User: The target is the PRC barrel domain of ribosome maturation factor RimM from Burkholderia thailandensis.

Target: ADEFYWVDLIGLDVVNEAGVALGKVADMIDNGVHSIMRVEYPATGKDGRPTTGERLIPFVGVYVKAVEQAAGRIVVDWEADY

Starting nanobody, numbered sequentially: QVQLQESGGGLVQPGGSLRLSCAASGLTSSNYIWSWYRQAPGKERELVATTYSRKDVDQYADSVKGRFTISRDNAKNTVSLQMNSLKPEDTAVYYCNLETFDGSRYDNYWGQGTQVTVSS

In silico complex, binder last:
Amino acid sequence: ADEFYWVDLIGLDVVNEAGVALGKVADMIDNGVHSIMRVEYPATGKDGRPTTGERLIPFVGVYVKAVEQAAGRIVVDWEADY
Amino acid sequence: QVQLQESGGGLVQPGGSLRLSCAASGLTSSNYIWSWYRQAPGKERELVATTYSRKDVDQYADSVKGRFTISRDNAKNTVSLQMNSLKPEDTAVYYCNLETFDGSRYDNYWGQGTQVTVSS
């Protein structure tokens, strides 16, 4: 089946179709329209210290191309600079 | 920020047609999702159709497939819903919805709704 529970998505790695790592699913957001993955990634702040970046990616079949639970990843049609 | 302006609702006989439009002002993101929703009295709001700014893939509720067509005009920041072969069960308030994605920012906008009444 193509349906997934939110708990099954938390912690999966998110990569795009070019193989670029976009981060890990930290949370799922539901505002009554679409489920949205909150994807966190390690980043560097202006002061050179480690910080956490964030991407919001709609969890819809148009952009989510595969959920590979055994591999621990979600493959998306999305870019790092979106 | 972004404001939505809906138009095109009205009263029509069964078998008739209407075209709904929704225009966004202030839209600056290139990643957005347009949807049309409808809500009939006493019922939950339901998704009618969805279109995506970056893909030529449109999605429809089963109840409207083949009768309704969603379309977008990126240059004018508008979405339309062409509704053909209207039935009494299509009677509802229709809402346009715009979701925008810009890095870590998500915004969700709703129009005020436009009444569509299909009655003989």
């Amino acid at each position: 089946a193509d349906e997934f529970y939110w708990v099954d998505l938390i912690g999966l790695d998110v990569v795009n179709e070019a193989g670029v790592a976009l981060g890990k699913v930290a949370d799922m957001i539901d505002n009554g329209v679409h489920s949205i993955m909150r994807v966190e990634y390690p980043a560097t702040g202006k002061d050179g210290r480690p910080t956490t970046g964030e991407r919001l990616i709609p969890f819809v079949g148009v952009y989510v191309k595969a959920v590979e639970q055994a591999a621990g990843r979600i493959v998306v049609d999305w870019e790092a600079d979106y | 920020q972004v404001q939505l302006q809906e138009s095109g609702g009205g009263l029509v006989q069964p078998g008739g047609s209407l075209r709904l439009s929704c225009a966004a002002s202030g839209l600056t993101s290139s990643n957005y999702i347009w949807s049309w929703y409808r809500q009939a009295p006493g019922k939950e709001r339901e998704l009618v159709a969805t279109t995506y700014s970056r893909k030529d893939v449109d999605q429809y509720a089963d109840s409207v497939k083949g009768r309704f067509t969603i379309s977008r005009d990126n240059a004018k920041n508008t979405v339309s819903l062409q509704m053909n072969s209207l039935k009494p069960e299509d009677t509802a308030v229709y809402y346009c919805n715009l979701e925008t994605f810009d890095g870590s920012r998500y915004d969700n906008y709703w129009g005020q709704g436009t009444q569509v009444t299909v009655s003989s």

Reply: All structures and binding changes come from a model's prediction of each variant's interface, not from measurement.

User: What does Y52F/R54F do in CDR2?

Reply: It is predicted to weaken binding greatly. In the starting template, Y52 rests on target V60, V62 and Y63, while R54 hydrogen-bonds to target Y82. Losing their polar groups may matter, but the candidate cannot be placed reliably.

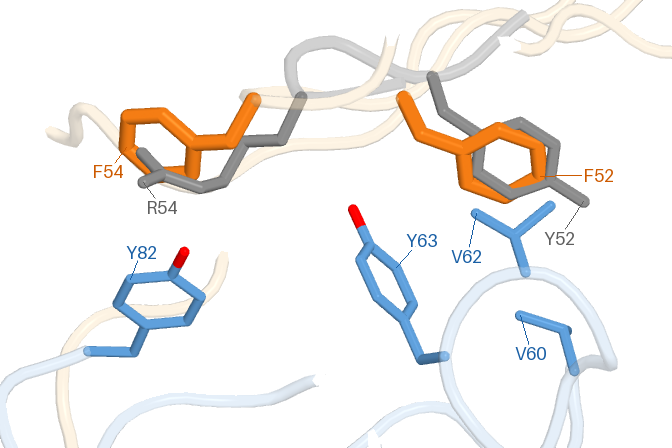
Y52F/R54F near target V60, V62, Y63 and Y82, with old side chains gray, new ones orange and target residues blue. Dashes in these pictures mark polar contacts in a single prediction; only those that persist from model to model count as bonds in the text.

User: And Q59Y/S104H?

Reply: The modelled interface deteriorates sharply. CDR2 position 59 loses a marginal touch on target V62, and CDR3 H104 meets target E54 as serine does. These contacts don't explain such a drop.

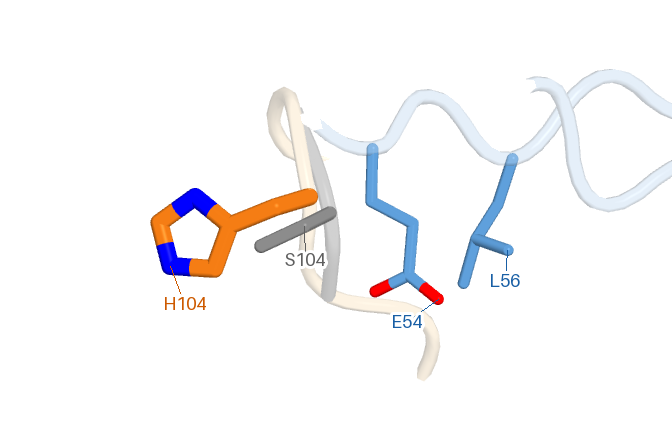
S104H beside target E54 and L56.

User: What about R105K/Y106W in CDR3?

Reply: Predicted affinity falls steeply, leaving no dependable pose. R105 only grazes target L56, whereas Y106 lies against target N31 and I36, where tryptophan may be too bulky.

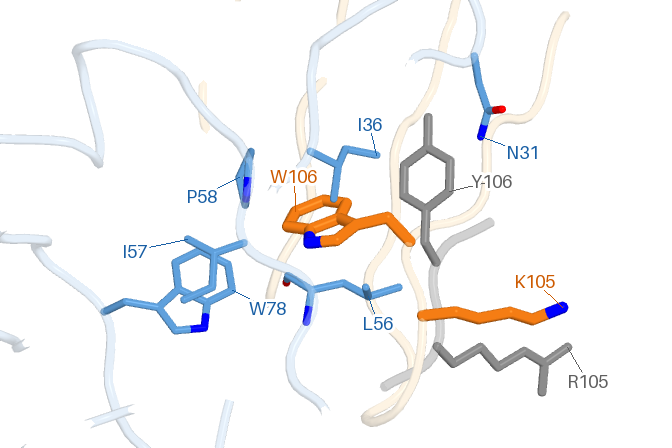
R105K/Y106W overlaid on the template's pose, near target N31, I36 and L56.

User: How does E99D/D102N fare?

Reply: It is predicted to bind more weakly. In CDR3, the shorter D99 keeps the hydrogen bond to target H34 but stops packing against V33 and H34, plausibly for lack of reach. Position 102 still just brushes target Y82.

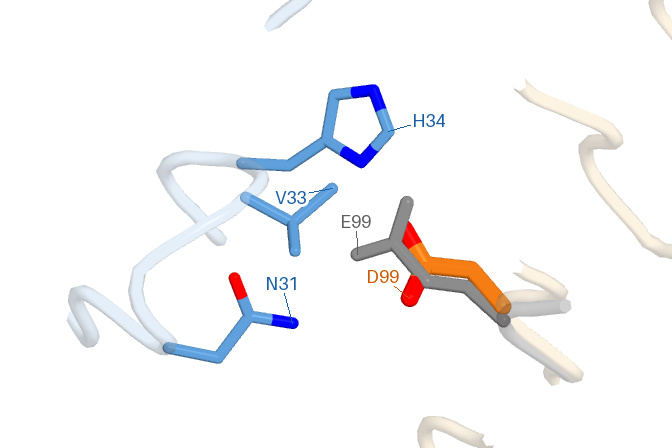
E99D with target N31, V33 and H34.

User: What happens with N31M/D102R?

Reply: The modelled interface improves, making this the template. In CDR1, M31 keeps target W78 and Y82 and adds Y63; flexible, nonpolar methionine probably suits these aromatics. Binder I33 also gains contact with target Y63, and binder S53 hydrogen-bonds to it. R102 remains peripheral, though neither replacement is tested alone.

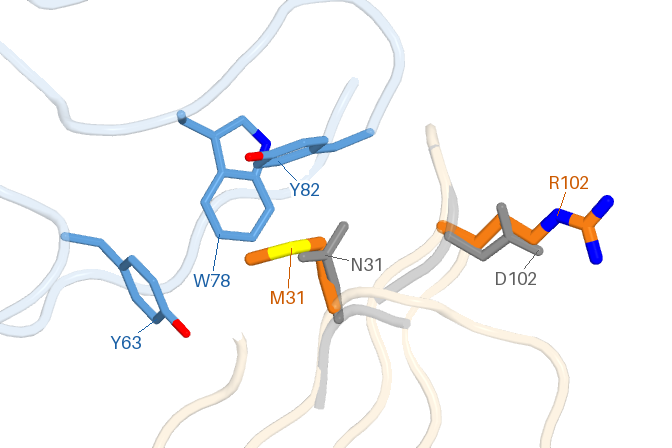
N31M/D102R with target Y63, W78 and Y82.

User: And R54T/N108L?

Reply: Predicted affinity is about level, so the template stays. Position 54 trades target Y82 for a hydrogen bond to Y63, and CDR3 L108 settles against target V33. Binder E99 and Y106 gain hydrogen bonds to target N31, but I33 and S53 lose target Y63, perhaps cancelling the gains.

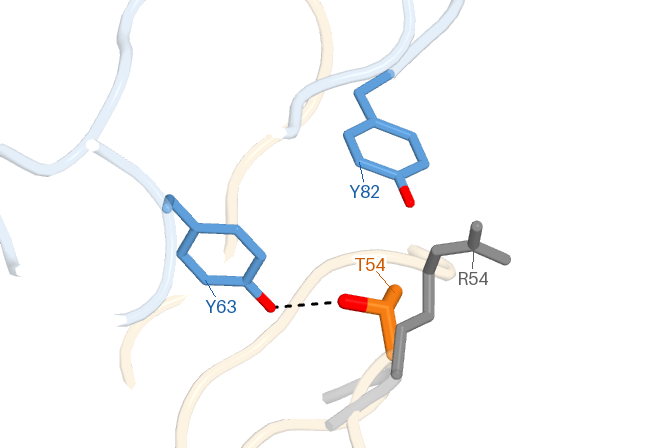
R54T near target Y63 and Y82.

User: What does Y32I/G103R do?

Reply: The modelled interaction gets weaker. CDR1 position 32 still skims target Y63, and CDR3 R103 retains the backbone hydrogen bonds to target L56 and Y82. The contacts give no clear cause; the loop may prefer glycine's flexibility.

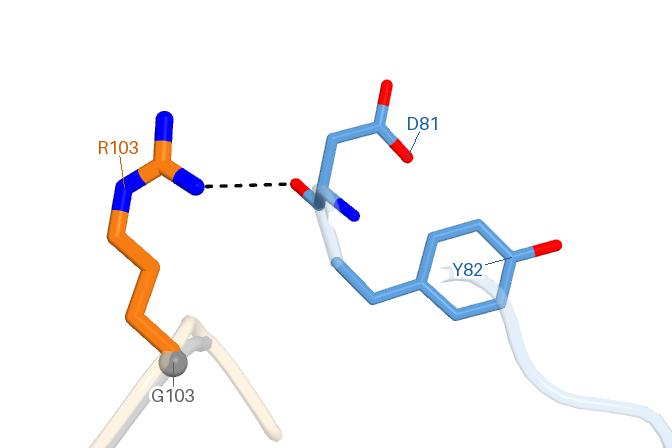
G103R beside target D81 and Y82.

User: How about Y52V/E99T/F101V?

Reply: This is predicted to weaken binding severely, and its placement is uncertain. Three contacting side chains shrink together: Y52 on target V62 and Y63, E99 on target V33 and H34, and F101 on target I36, P58 and W78. Their combined loss may be too much.

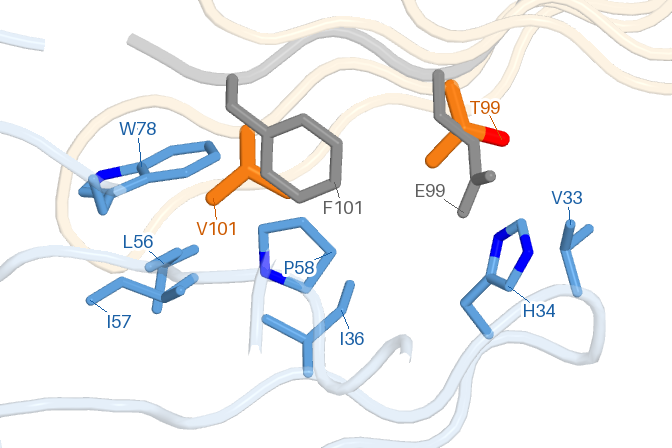
E99T/F101V overlaid on the template's pose, near target V33, H34, I36, P58 and W78.

User: And Q59I/S104Y/Y106K?

Reply: Predicted affinity falls a long way, with no trustworthy pose. Tyrosine may crowd the spot where S104 meets target E54, and lysine may bring an unwelcome charge beside target I36. Q59 has little contact to lose.

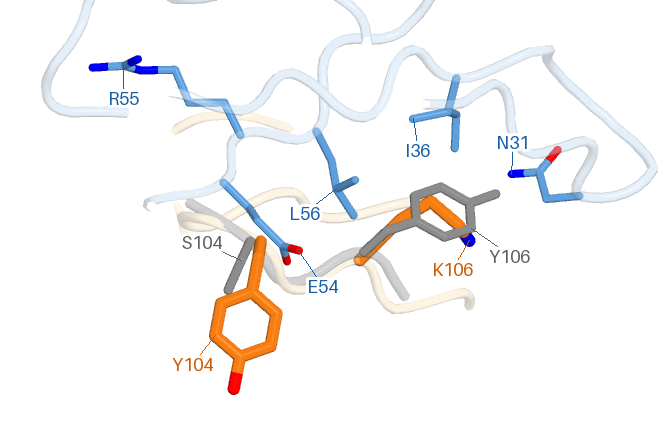
S104Y/Y106K near target N31, I36, E54 and R55.

User: What comes of S30P/F101V?

Reply: It is predicted to bind more tightly and becomes the template. V101 keeps target W78 but gives up I36 and P58, while binder Y106 leaves target N31 and gains L56 and P58, possibly compensating. E99 adds a hydrogen bond to target N31. P30, like serine, makes no consistent contact, but might stiffen CDR1.

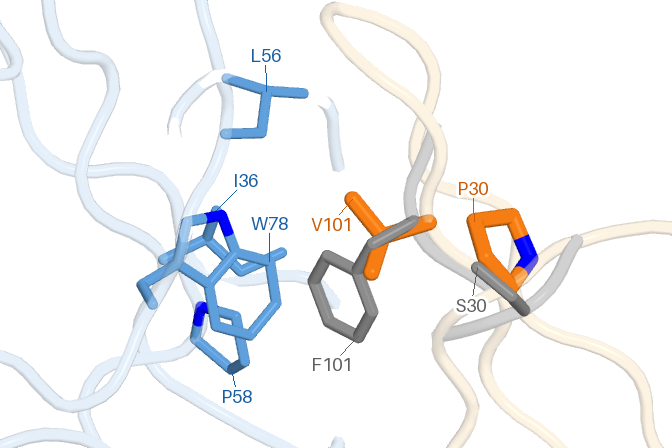
S30P/F101V with target I36, L56, P58 and W78.

User: What about M31I/T100S/R102A?

Reply: The modelled interaction is essentially unchanged, and the template stays. I31 holds target W78 and Y82 but loses Y63, as does one hydrogen bond from binder S53. CDR3 positions 100 and 102 hardly engage the target either way.

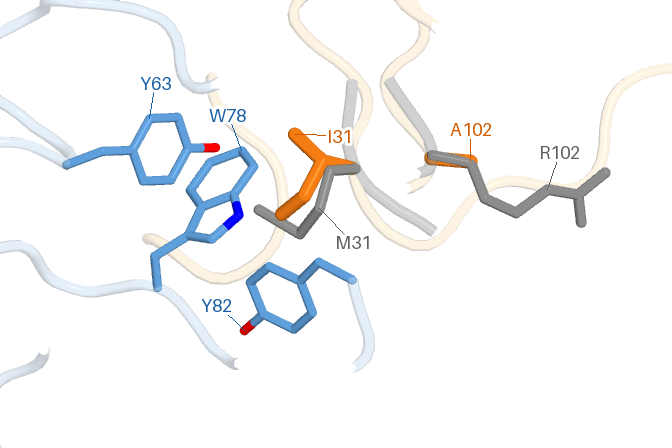
M31I/R102A near target Y63, W78 and Y82.

User: And Y52W/S104V/N108E?

Reply: The modelled interface deteriorates badly, and the pose is unresolved. Tryptophan may overfill Y52's site on target V60, V62 and Y63. Valine removes a hydroxyl near target E54, and glutamate cannot donate a hydrogen bond as N108 may to the backbone of target N31.

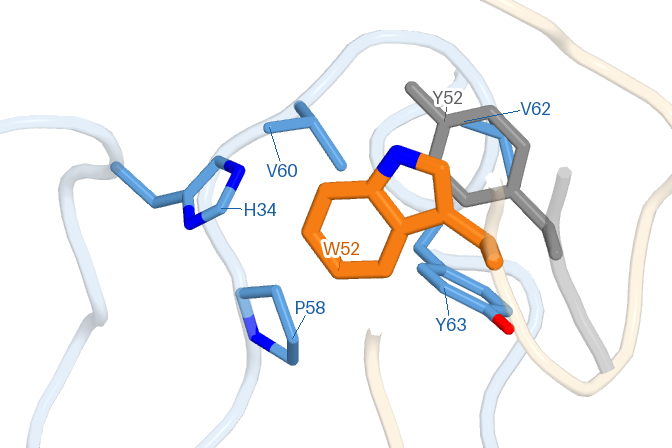
Y52W with target V60, V62 and Y63.

User: How does R54W/K55Y/Y106K fare?

Reply: It is predicted to bind far more weakly, without a reliable pose. Tyrosine cannot reproduce K55's salt bridge from CDR2 to target D77. Tryptophan adds bulk by target Y82, and lysine seems ill suited to Y106's nonpolar partners, target I36, L56 and P58.

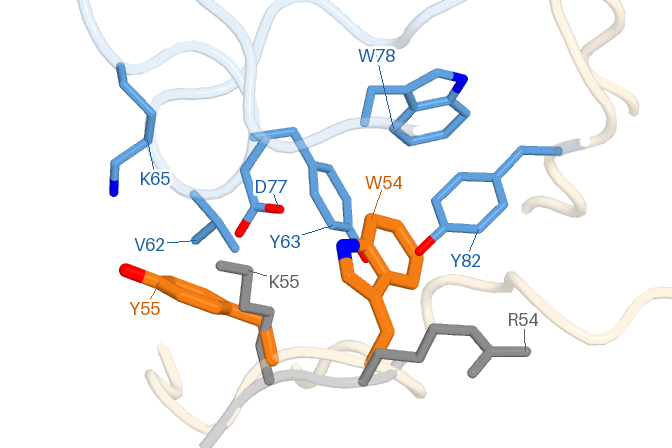
R54W/K55Y overlaid on the template's pose, near target V62, Y63, D77 and Y82.

User: What does N97L/V101F/Y106Q do?

Reply: Predicted affinity rises, giving a new template. In CDR3, L97 turns a glancing touch on target V33 into nonpolar packing, and F101 regains target I36 and P58 alongside W78. Q106 leaves that patch to hydrogen-bond with target N31, as N108 also does, while E99 loses packing on target H34. Phenylalanine and glutamine may divide the nonpolar and polar work well.

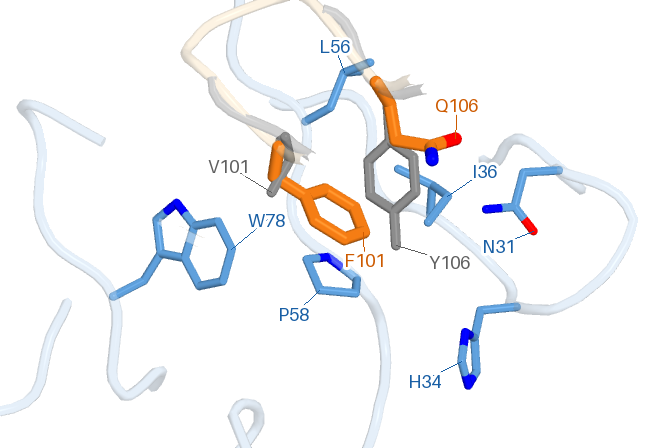
V101F/Y106Q with target N31, I36, P58 and W78.

User: And P30S/M31I/Q106Y?

Reply: The modelled interaction gets much weaker. Serine loses the contact P30 now makes with target Y82. Binder positions 31 and 33 lose target Y63, and binder S53 and N108 each shed hydrogen bonding. Y106 still bonds to target N31 and adds I36. Since M31I is tolerated in an earlier candidate, the combination may be responsible.

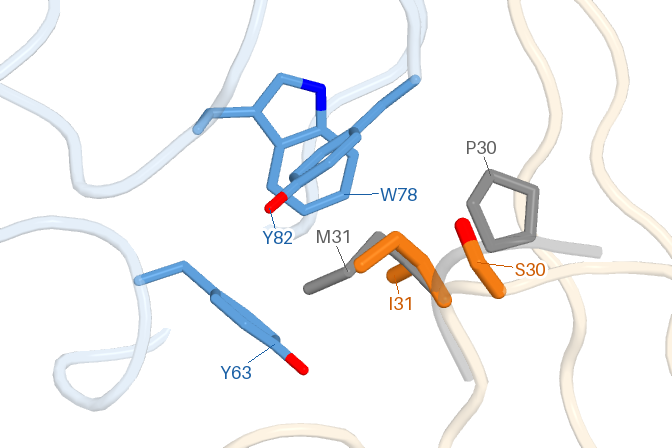
P30S/M31I beside target Y63, W78 and Y82.

User: What about Y52F/L97P/G103S?

Reply: Predicted affinity falls. F52 keeps target V62 and Y63, and S103 keeps its backbone hydrogen bonds, but P97 loses target V33 and may distort the base of CDR3. Packing of P30 on target Y82 and K55 on target D77 also disappears.

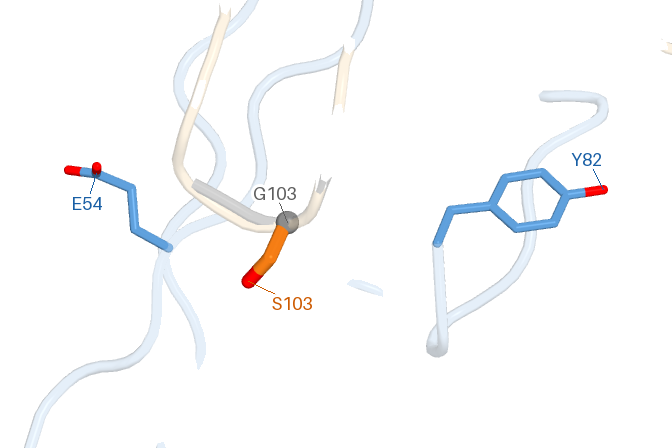
G103S near target E54 and Y82.

User: Which design comes out best?

Reply: The template carrying S30P/N31M/N97L/D102R/Y106Q has a confidently modelled interface and is predicted to bind far more tightly than the start.

Its sequence: QVQLQESGGGLVQPGGSLRLSCAASGLTSPMYIWSWYRQAPGKERELVATTYSRKDVDQYADSVKGRFTISRDNAKNTVSLQMNSLKPEDTAVYYCLLETFRGSRQDNYWGQGTQVTVSS

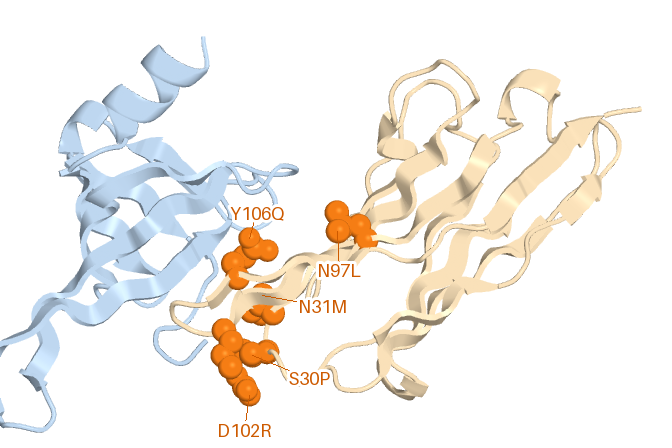
The final complex, target pale blue and binder pale orange, with side chains that differ from the start as orange spheres.

User: What does this target want from a binder?

Reply: The predictions favor nonpolar packing edged by hydrogen bonds, though replacements come in groups, so individual roles are inferred. Binder position 31 suits a hydrophobe, with methionine reaching target Y63, W78 and Y82 and P30 alongside. L97 covers target V33, and Y52 covers target V62 and Y63. F101 spans target I36, P58 and W78, although valine can serve with Y106 nearby.

The favored polar contacts are S53 with target Y63, K55 with target D77, E99 with target H34, and E99, Q106 and N108 with target N31. G103 pairs its backbone with target L56 and Y82. The predictions disfavor combinations that replace Y52 or G103, shorten E99, enlarge S104, remove K55's charge, or put proline at 97 or lysine or tryptophan at 106.